# Fitting a nanobody to a polar helix and loop surface

A surface rich in short polar side chains and exposed backbone gives a binder little hydrophobic area to bury. The binder has to fit closely and replace the hydrogen bonds those groups would otherwise make with water. That was the problem at this site on a helix-turn-helix transcriptional regulator from Lachnospiraceae. All structures and binding changes described here were computed predictions, not experimental observations.

Target sequence: MEIGSETRIATDATDRATNATNLSVSLSDNEQSVLNAIRSNPKITQKQLQEATGITLGTIKRLLPKLQEKEKLERVGNRRSGQWKVND

Starting nanobody (VHH): QVQLVESGGGLVQAGGSLRLSCAASGFISSIHAMYWYRQAPGKEREWVAAINLKEGPAEYADSVKGRFTISRDNAKNTVYLQMNSLKPEDTAVYYCYVFNGRPYWGQGTQVTVSA

Predicted structure:
Amino acid sequence: MEIGSETRIATDATDRATNATNLSVSLSDNEQSVLNAIRSNPKITQKQLQEATGITLGTIKRLLPKLQEKEKLERVGNRRSGQWKVND
Amino acid sequence: QVQLVESGGGLVQAGGSLRLSCAASGFISSIHAMYWYRQAPGKEREWVAAINLKEGPAEYADSVKGRFTISRDNAKNTVYLQMNSLKPEDTAVYYCYVFNGRPYWGQGTQVTVSA
């Protein structure tokens, strides 16, 4: 049974038919770690996120847009003075 | 505490292959990725490859793409770096690295590629 929900956590398994399980706005371990680091430093850069979490830079670049699509993260302020805001 | 132990280094002729291992032990449940870096004599330490332990593909520096492959044995908490088509420029001490609340480095393993 549990095993039958594999497509629901499909963001990292390669044949992502759907994101059905993501309707509850669940967060992966990587997503949780990124949000926690941003909460601690809203002006954090992507390189600093890598250093603070150990998550690979390529993964961070893919996760940030997804967190924004989930409305868990937004960029506030103008281009030069913007920072992150985590939405709980 | 995390301990990292690299092995598999040695002397090889150009065009040859080596396989490095990095065994991780200690409190490792929060590690997101394991990395290989290298440092040649007189140069800065540079990133080589990384493997995600949670989600995401392996990643490689441009200088090693197509020649090096990183992989993991989940049961052994060990990461491997298969190095093919080695060049003298690959000569360096290779270090395993993880972040788990703080940075942890292995002691390094020497790879020497003779012309």

Numbering runs sequentially along each chain, without an antibody scheme. The site centered on the target's Gly54, Ile55 and Thr56 loop, its flanking helices, and a helical patch carrying Asp29, Asn30 and Ser33. Each round was built on and compared with the baseline, the best design up to that point.

## CDR1 and CDR2 beside the helical patch

Round 1 changed the binder's alanine 33 to valine and glutamate 55 to isoleucine, and predicted affinity was far lower. Both original residues had only grazed the target, Ala33 near target Gly54 and Thr56, and Glu55 near target Ser28, Asn30 and Thr59. The variant had no reliable binding position, a loss those light contacts did not explain.

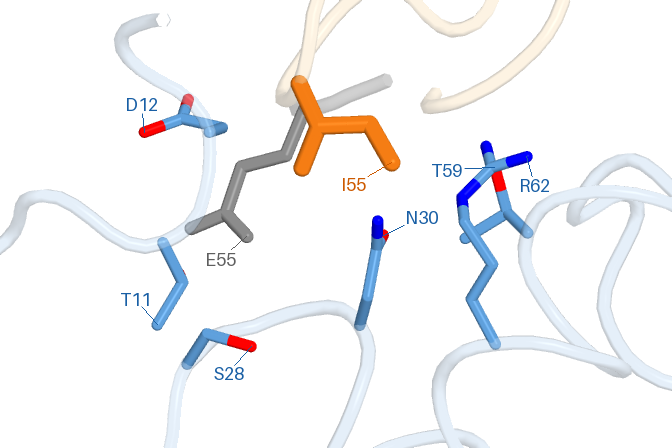
Glutamate 55 to isoleucine is overlaid on the earlier pose, with the old side chain gray, the new one orange, and target residues including Ser28, Asn30 and Thr59 blue. In every panel, a dashed line is a polar contact in that particular model; the text counts only contacts that most of the models share.

Round 2 changed lysine 54 to histidine and glutamate 55 to tyrosine, which was predicted to destabilize the complex greatly. Binder Lys54 had formed a salt bridge with target Asp29, which a shorter, mostly neutral histidine would probably not preserve. No convincing complex emerged, though the tyrosine may have shared the blame.

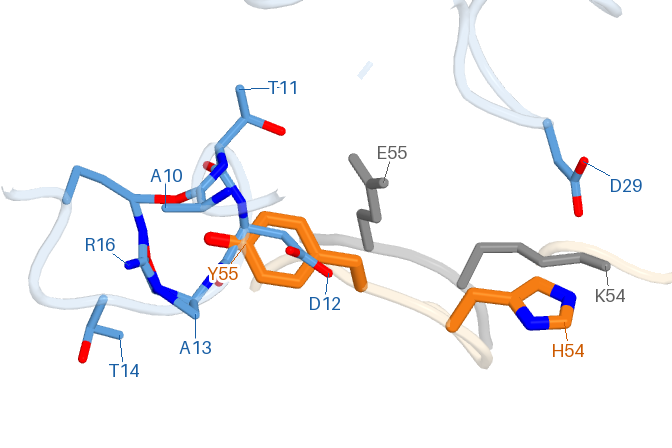
Lysine 54 to histidine and glutamate 55 to tyrosine are overlaid on the earlier pose near target Asp12, Arg16 and Asp29.

Round 3, histidine 32 to phenylalanine, was predicted to be very harmful. Binder His32 had rested against target Asp29 and Ile55 while hydrogen bonding to Asn30 and Ser33. Phenylalanine kept a ring but removed the nitrogens needed for those bonds, perhaps explaining why this variant could not be placed with confidence.

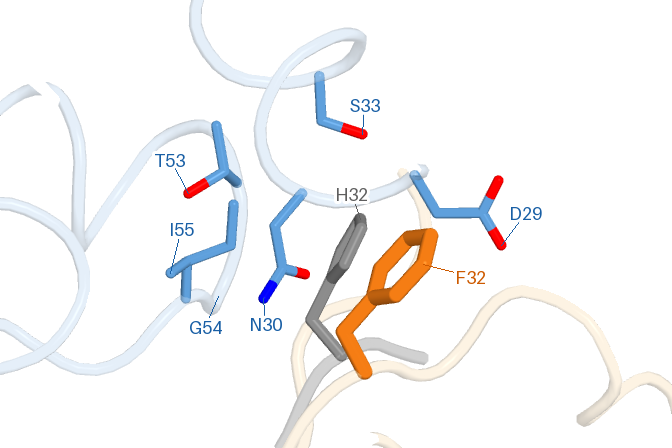
Histidine 32 to phenylalanine is overlaid on the earlier pose beside target Asp29, Asn30, Ser33 and Ile55.

## Around the target's central loop

Round 4 combined tyrosine 35 to asparagine with phenylalanine 99 to isoleucine, and predicted affinity fell sharply. In CDR1, Tyr35 had hydrogen bonded to the target loop's backbone, while Phe99 in CDR3 had covered target Ala52, Thr53 and Gly54. The variant found no dependable fit, possibly because the smaller side chains fell short of that surface.

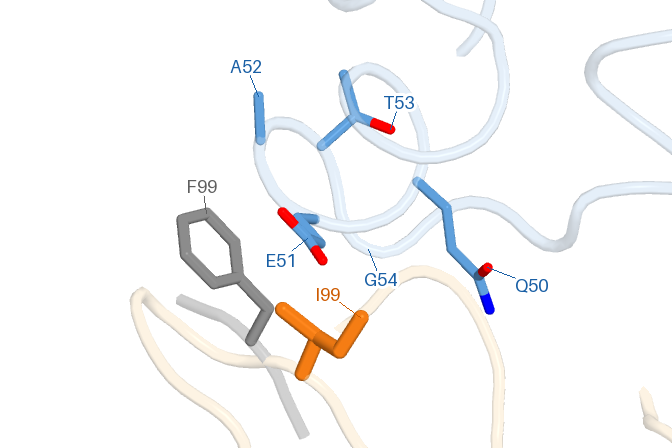
Phenylalanine 99 to isoleucine is shown with target Gln50 through Gly54.

Round 5 changed tyrosine 35 to arginine and glutamate 59 to isoleucine, a pair predicted to be strongly destabilizing. Binder Glu59 had hydrogen bonded to target Thr56 and the backbone of Gly58 and Thr59. A carboxylate suits the exposed amides at the start of a helix, whereas isoleucine cannot bond to them. The binding geometry became uncertain, and either substitution could have been responsible.

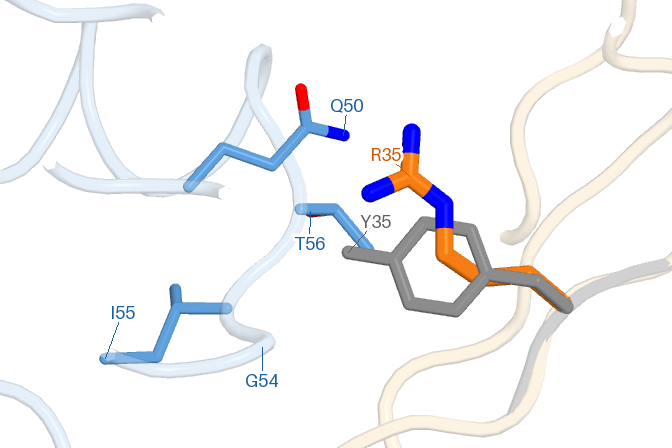
Tyrosine 35 to arginine is overlaid on the earlier pose near target Gln50, Gly54, Ile55 and Thr56.

Round 6 changed histidine 32 to phenylalanine and phenylalanine 99 to methionine, and predicted affinity was higher. Binder Phe32 lay against target Asp29, Asn30, Ser33 and Ile55, trading hydrogen bonds for packing. Met99 touched target Glu51 and Gly54, leaving Ala52 and Thr53. Elsewhere, binder Asn52 gained packing against target Thr56, and binder Glu59 formed a salt bridge with target Arg62.

Only Met99 distinguished this design from round 3, so methionine made the difference when Phe32 was present, perhaps because its flexibility let the ring settle. Methionine was never tested with His32. Both substitutions entered the baseline.

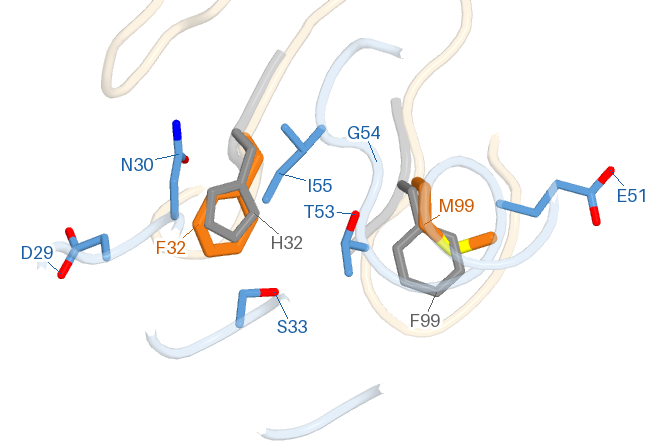
Histidine 32 to phenylalanine and phenylalanine 99 to methionine are shown with target Asp29, Asn30, Ser33, Glu51, Gly54 and Ile55.

## CDR3 and the CDR2 flank

Round 7, methionine 99 to histidine, was predicted to destabilize the complex severely. No trustworthy arrangement remained. A rigid, polar ring may have been unable to reproduce methionine's fit against target Glu51 and Gly54.

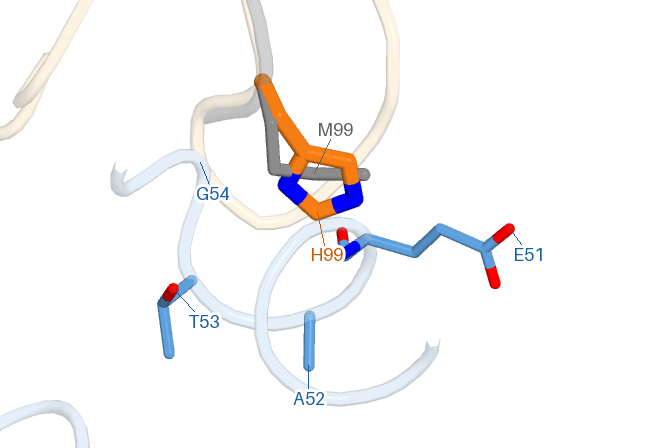
Methionine 99 to histidine is overlaid on the earlier pose beside target Glu51 through Gly54.

Round 8 changed proline 57 to tyrosine and gave much lower predicted affinity. Binder Pro57 had leaned against target Arg62, and the variant lacked a well-defined binding mode. Because proline restricts the backbone, replacing it may have loosened CDR2 as well as disturbing that contact.

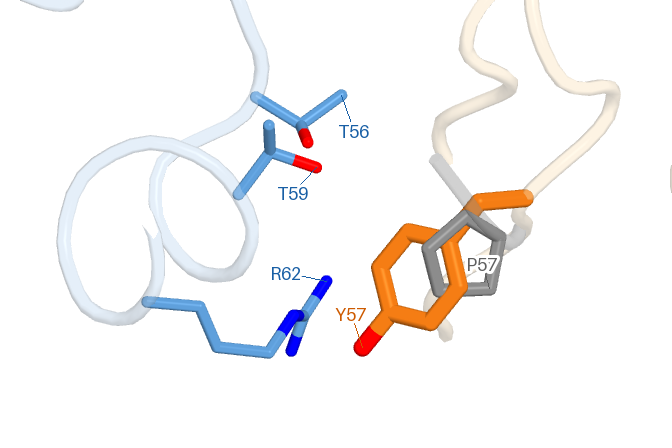
Proline 57 to tyrosine is overlaid on the earlier pose near target Thr56, Thr59 and Arg62.

Round 9 paired glutamate 55 to glycine with methionine 99 to phenylalanine and was predicted to be very harmful. The backbone of binder Glu55 had hydrogen bonded to target Asn30, and glycine may have made that segment too mobile. Replacing Met99 also restored the phenylalanine pairing of round 3, another plausible reason why no credible complex appeared.

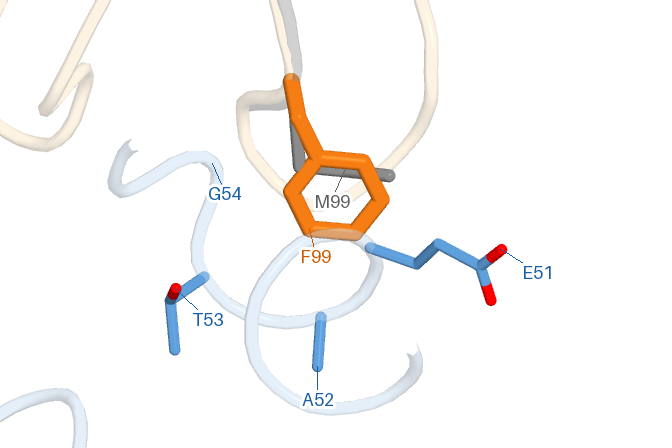
Methionine 99 to phenylalanine is overlaid on the earlier pose beside target Glu51 through Gly54.

Round 10, tyrosine 97 to tryptophan, was predicted to be harmless, leaving affinity about the same. Neither ring made persistent contact with the target, although binder Met99 lost its packing against target Glu51. The baseline kept Tyr97.

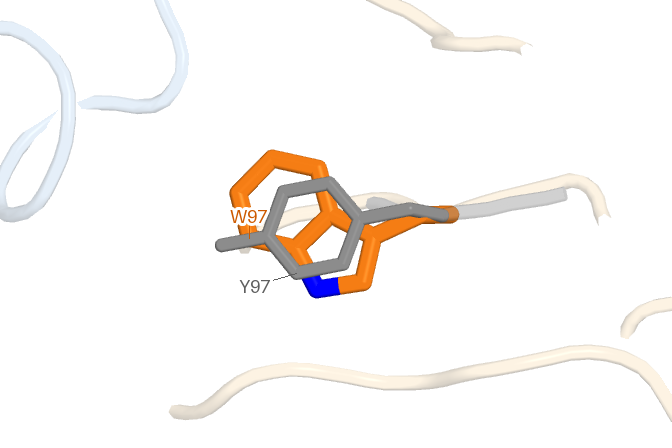
Tyrosine 97 to tryptophan is shown with no target residue near enough to draw.

Round 11 changed proline 57 to aspartate, and predicted affinity dropped steeply. A negative charge might have complemented target Arg62, yet the binder could not be reliably positioned. Since aspartate and tyrosine fared alike, proline's shape or backbone restraint was probably what mattered.

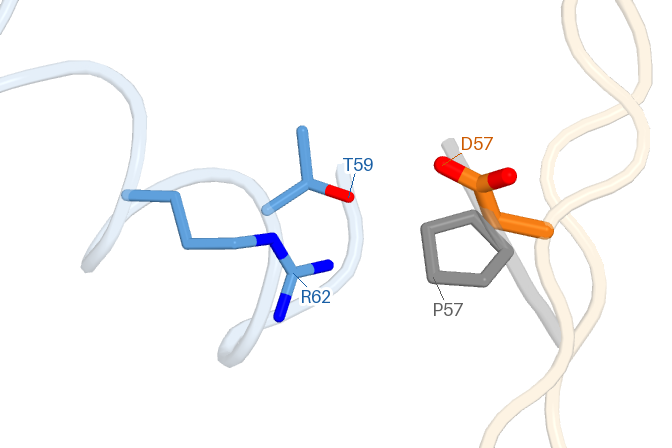
Proline 57 to aspartate is overlaid on the earlier pose near target Thr59 and Arg62.

## The CDR1 side chains

Round 12 changed phenylalanine 32 to arginine and methionine 99 to phenylalanine, with a large predicted destabilization. Binder Arg32 hydrogen bonded to target Asn30 but gave up the ring's broad packing, and Phe99 again covered target Ala52 through Gly54.

The binder shifted. Its Tyr35 and Trp47 now pressed against target Gln50, and its Arg45 formed a salt bridge with target Glu51. Meanwhile, Tyr35 lost a hydrogen bond to target Gln50, and binder Asn52 lost its hold on target Thr56. The new contacts apparently did not repay the losses.

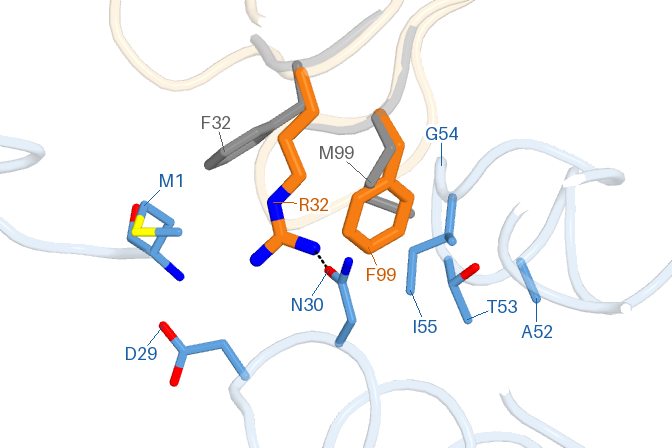
Phenylalanine 32 to arginine and methionine 99 to phenylalanine are shown near target Asp29, Asn30 and Ala52 through Ile55, with the old binder laid onto the new pose.

Round 13, tyrosine 35 to arginine, was predicted to be highly harmful. Binder Tyr35 had lain over target Gly54 and Thr56, hydrogen bonding to Gln50 and the backbone of Gly54 and Ile55. Arginine alone was enough to leave the placement unresolved, suggesting that a long, charged hydrogen bond donor could not stand in for the ring.

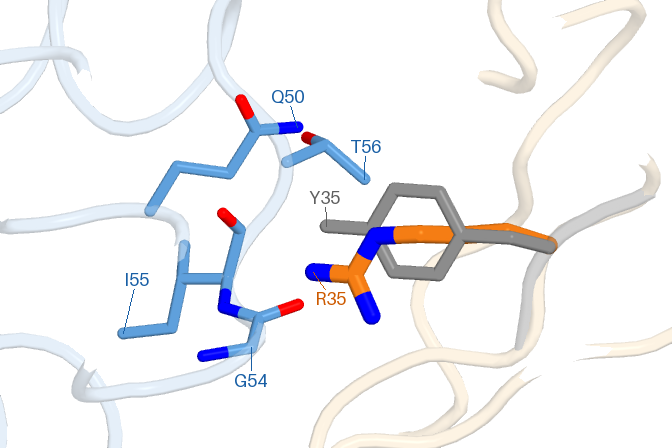
Tyrosine 35 to arginine is overlaid on the earlier pose beside target Gln50 and Gly54 through Thr56.

Round 14, tyrosine 35 to histidine, was predicted to stabilize the complex. Binder His35 retained the packing against target Gly54 and Thr56 and the bond to the Gly54 backbone. It no longer bonded to target Ile55 or Gln50, but packed against the latter.

The smaller ring may have allowed the shift that accompanied it. Binder Trp47 met target Gln50, while binder Glu59 and Tyr97 gained hydrogen bonds to the backbone of target Leu57 and Glu51, respectively. In exchange, binder Asn52, Lys54 and Glu55 lost their respective contacts with target Thr59, Asp29 and Asn30. His35 joined the baseline.

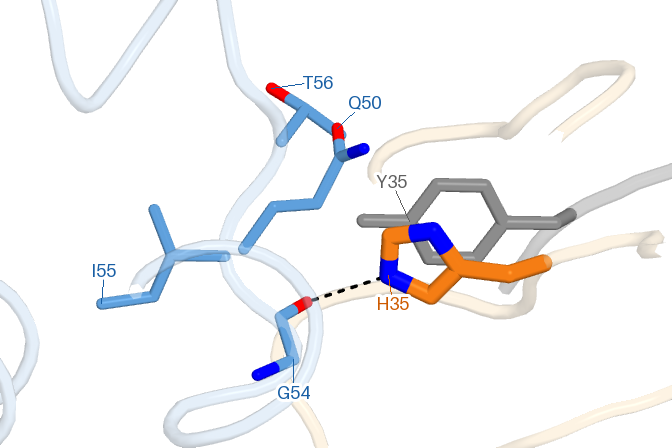
Tyrosine 35 to histidine is shown with target Gln50, Gly54, Ile55 and Thr56.

## The helices bordering the loop

Round 15 changed methionine 99 to asparagine, and predicted affinity rose. In the shifted complex, binder Met99 had touched only target Thr53. Asn99 kept that contact and added a hydrogen bond to the backbone of target Ala52. Its amide plausibly suited this helix end, where carbonyls often lack partners. Asn99 was carried forward.

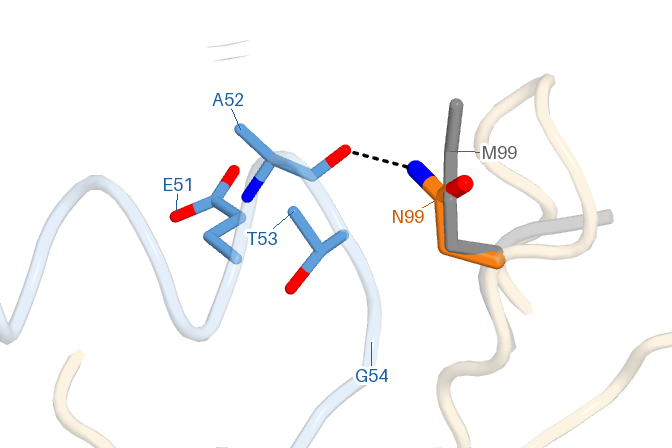
Methionine 99 to asparagine is shown with target Glu51 through Gly54.

Round 16, phenylalanine 32 to tyrosine, was predicted to be harmful. The ring still met target Asp29, Asn30 and Ile55 but lost Ser33, although binder Asn52 gained packing and a hydrogen bond with target Thr56. The added hydroxyl made no hydrogen bond to the target and may have displaced the ring.

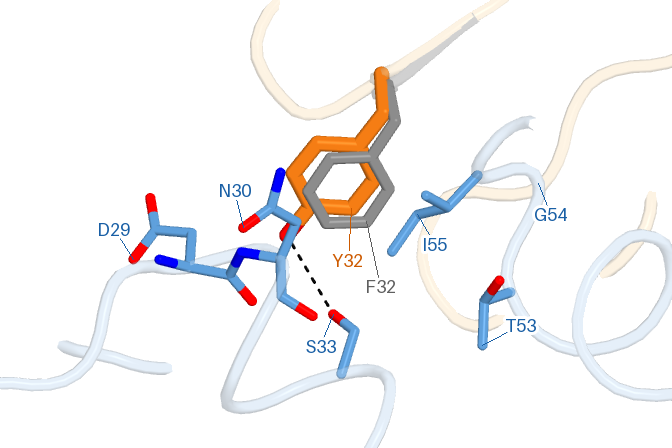
Phenylalanine 32 to tyrosine is shown near target Asp29, Asn30, Ser33 and Ile55, with the old binder laid onto the new pose.

Round 17 combined glutamate 59 to serine with asparagine 99 to valine, and predicted affinity was far lower. No dependable complex was found. Serine was probably too short to reach target Thr56 and the backbone of Leu57 and Gly58, and valine's side chain could not bond to target Ala52. Their effects could not be separated.

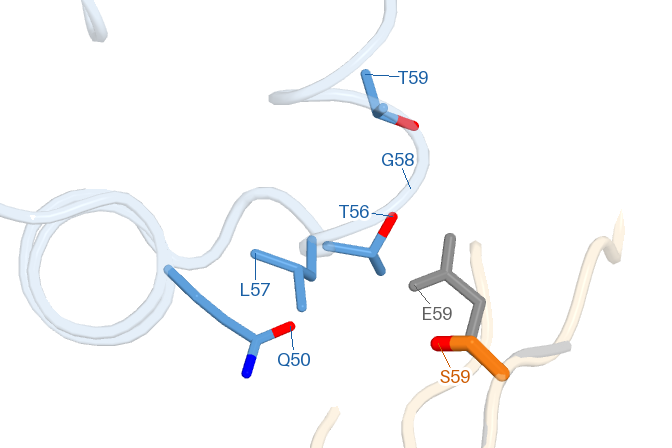
Glutamate 59 to serine is overlaid on the earlier pose near target Gln50 and Thr56 through Thr59.

## The whole interface

The best design came from round 15 and carried histidine 32 to phenylalanine, tyrosine 35 to histidine and phenylalanine 99 to asparagine. Its predicted affinity was far higher than the starting nanobody's, and its interface was modelled with confidence.

Final sequence: QVQLVESGGGLVQAGGSLRLSCAASGFISSIFAMHWYRQAPGKEREWVAAINLKEGPAEYADSVKGRFTISRDNAKNTVYLQMNSLKPEDTAVYYCYVNNGRPYWGQGTQVTVSA

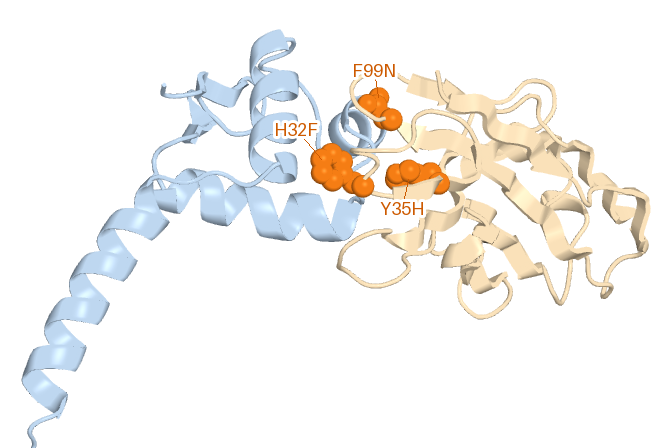
The final complex is shown with the target pale blue, the binder pale orange, and side chains that differ from the start as orange spheres.

The predictions favored a binder that laid rings against this surface and hydrogen bonded to its exposed backbone. That meant phenylalanine at position 32 over the helical patch, a compact polar ring at 35 against the central loop, a carboxylate at 59 at the start of one helix, and a small amide at 99 at the end of another. Binder Arg45, Tyr97 and Trp105 surrounded target Glu51, with binder Trp47 against target Gln50.

The predictions disfavored replacing binder Pro57, or placing arginine at 35, histidine at 99 or tyrosine at 32. The case for keeping binder Lys54, Glu55 and Glu59 was less direct, since each changed only alongside another residue. Positions 32 and 99 were best chosen together: phenylalanine at 32 was favored with methionine or asparagine at 99, and disfavored with another phenylalanine there.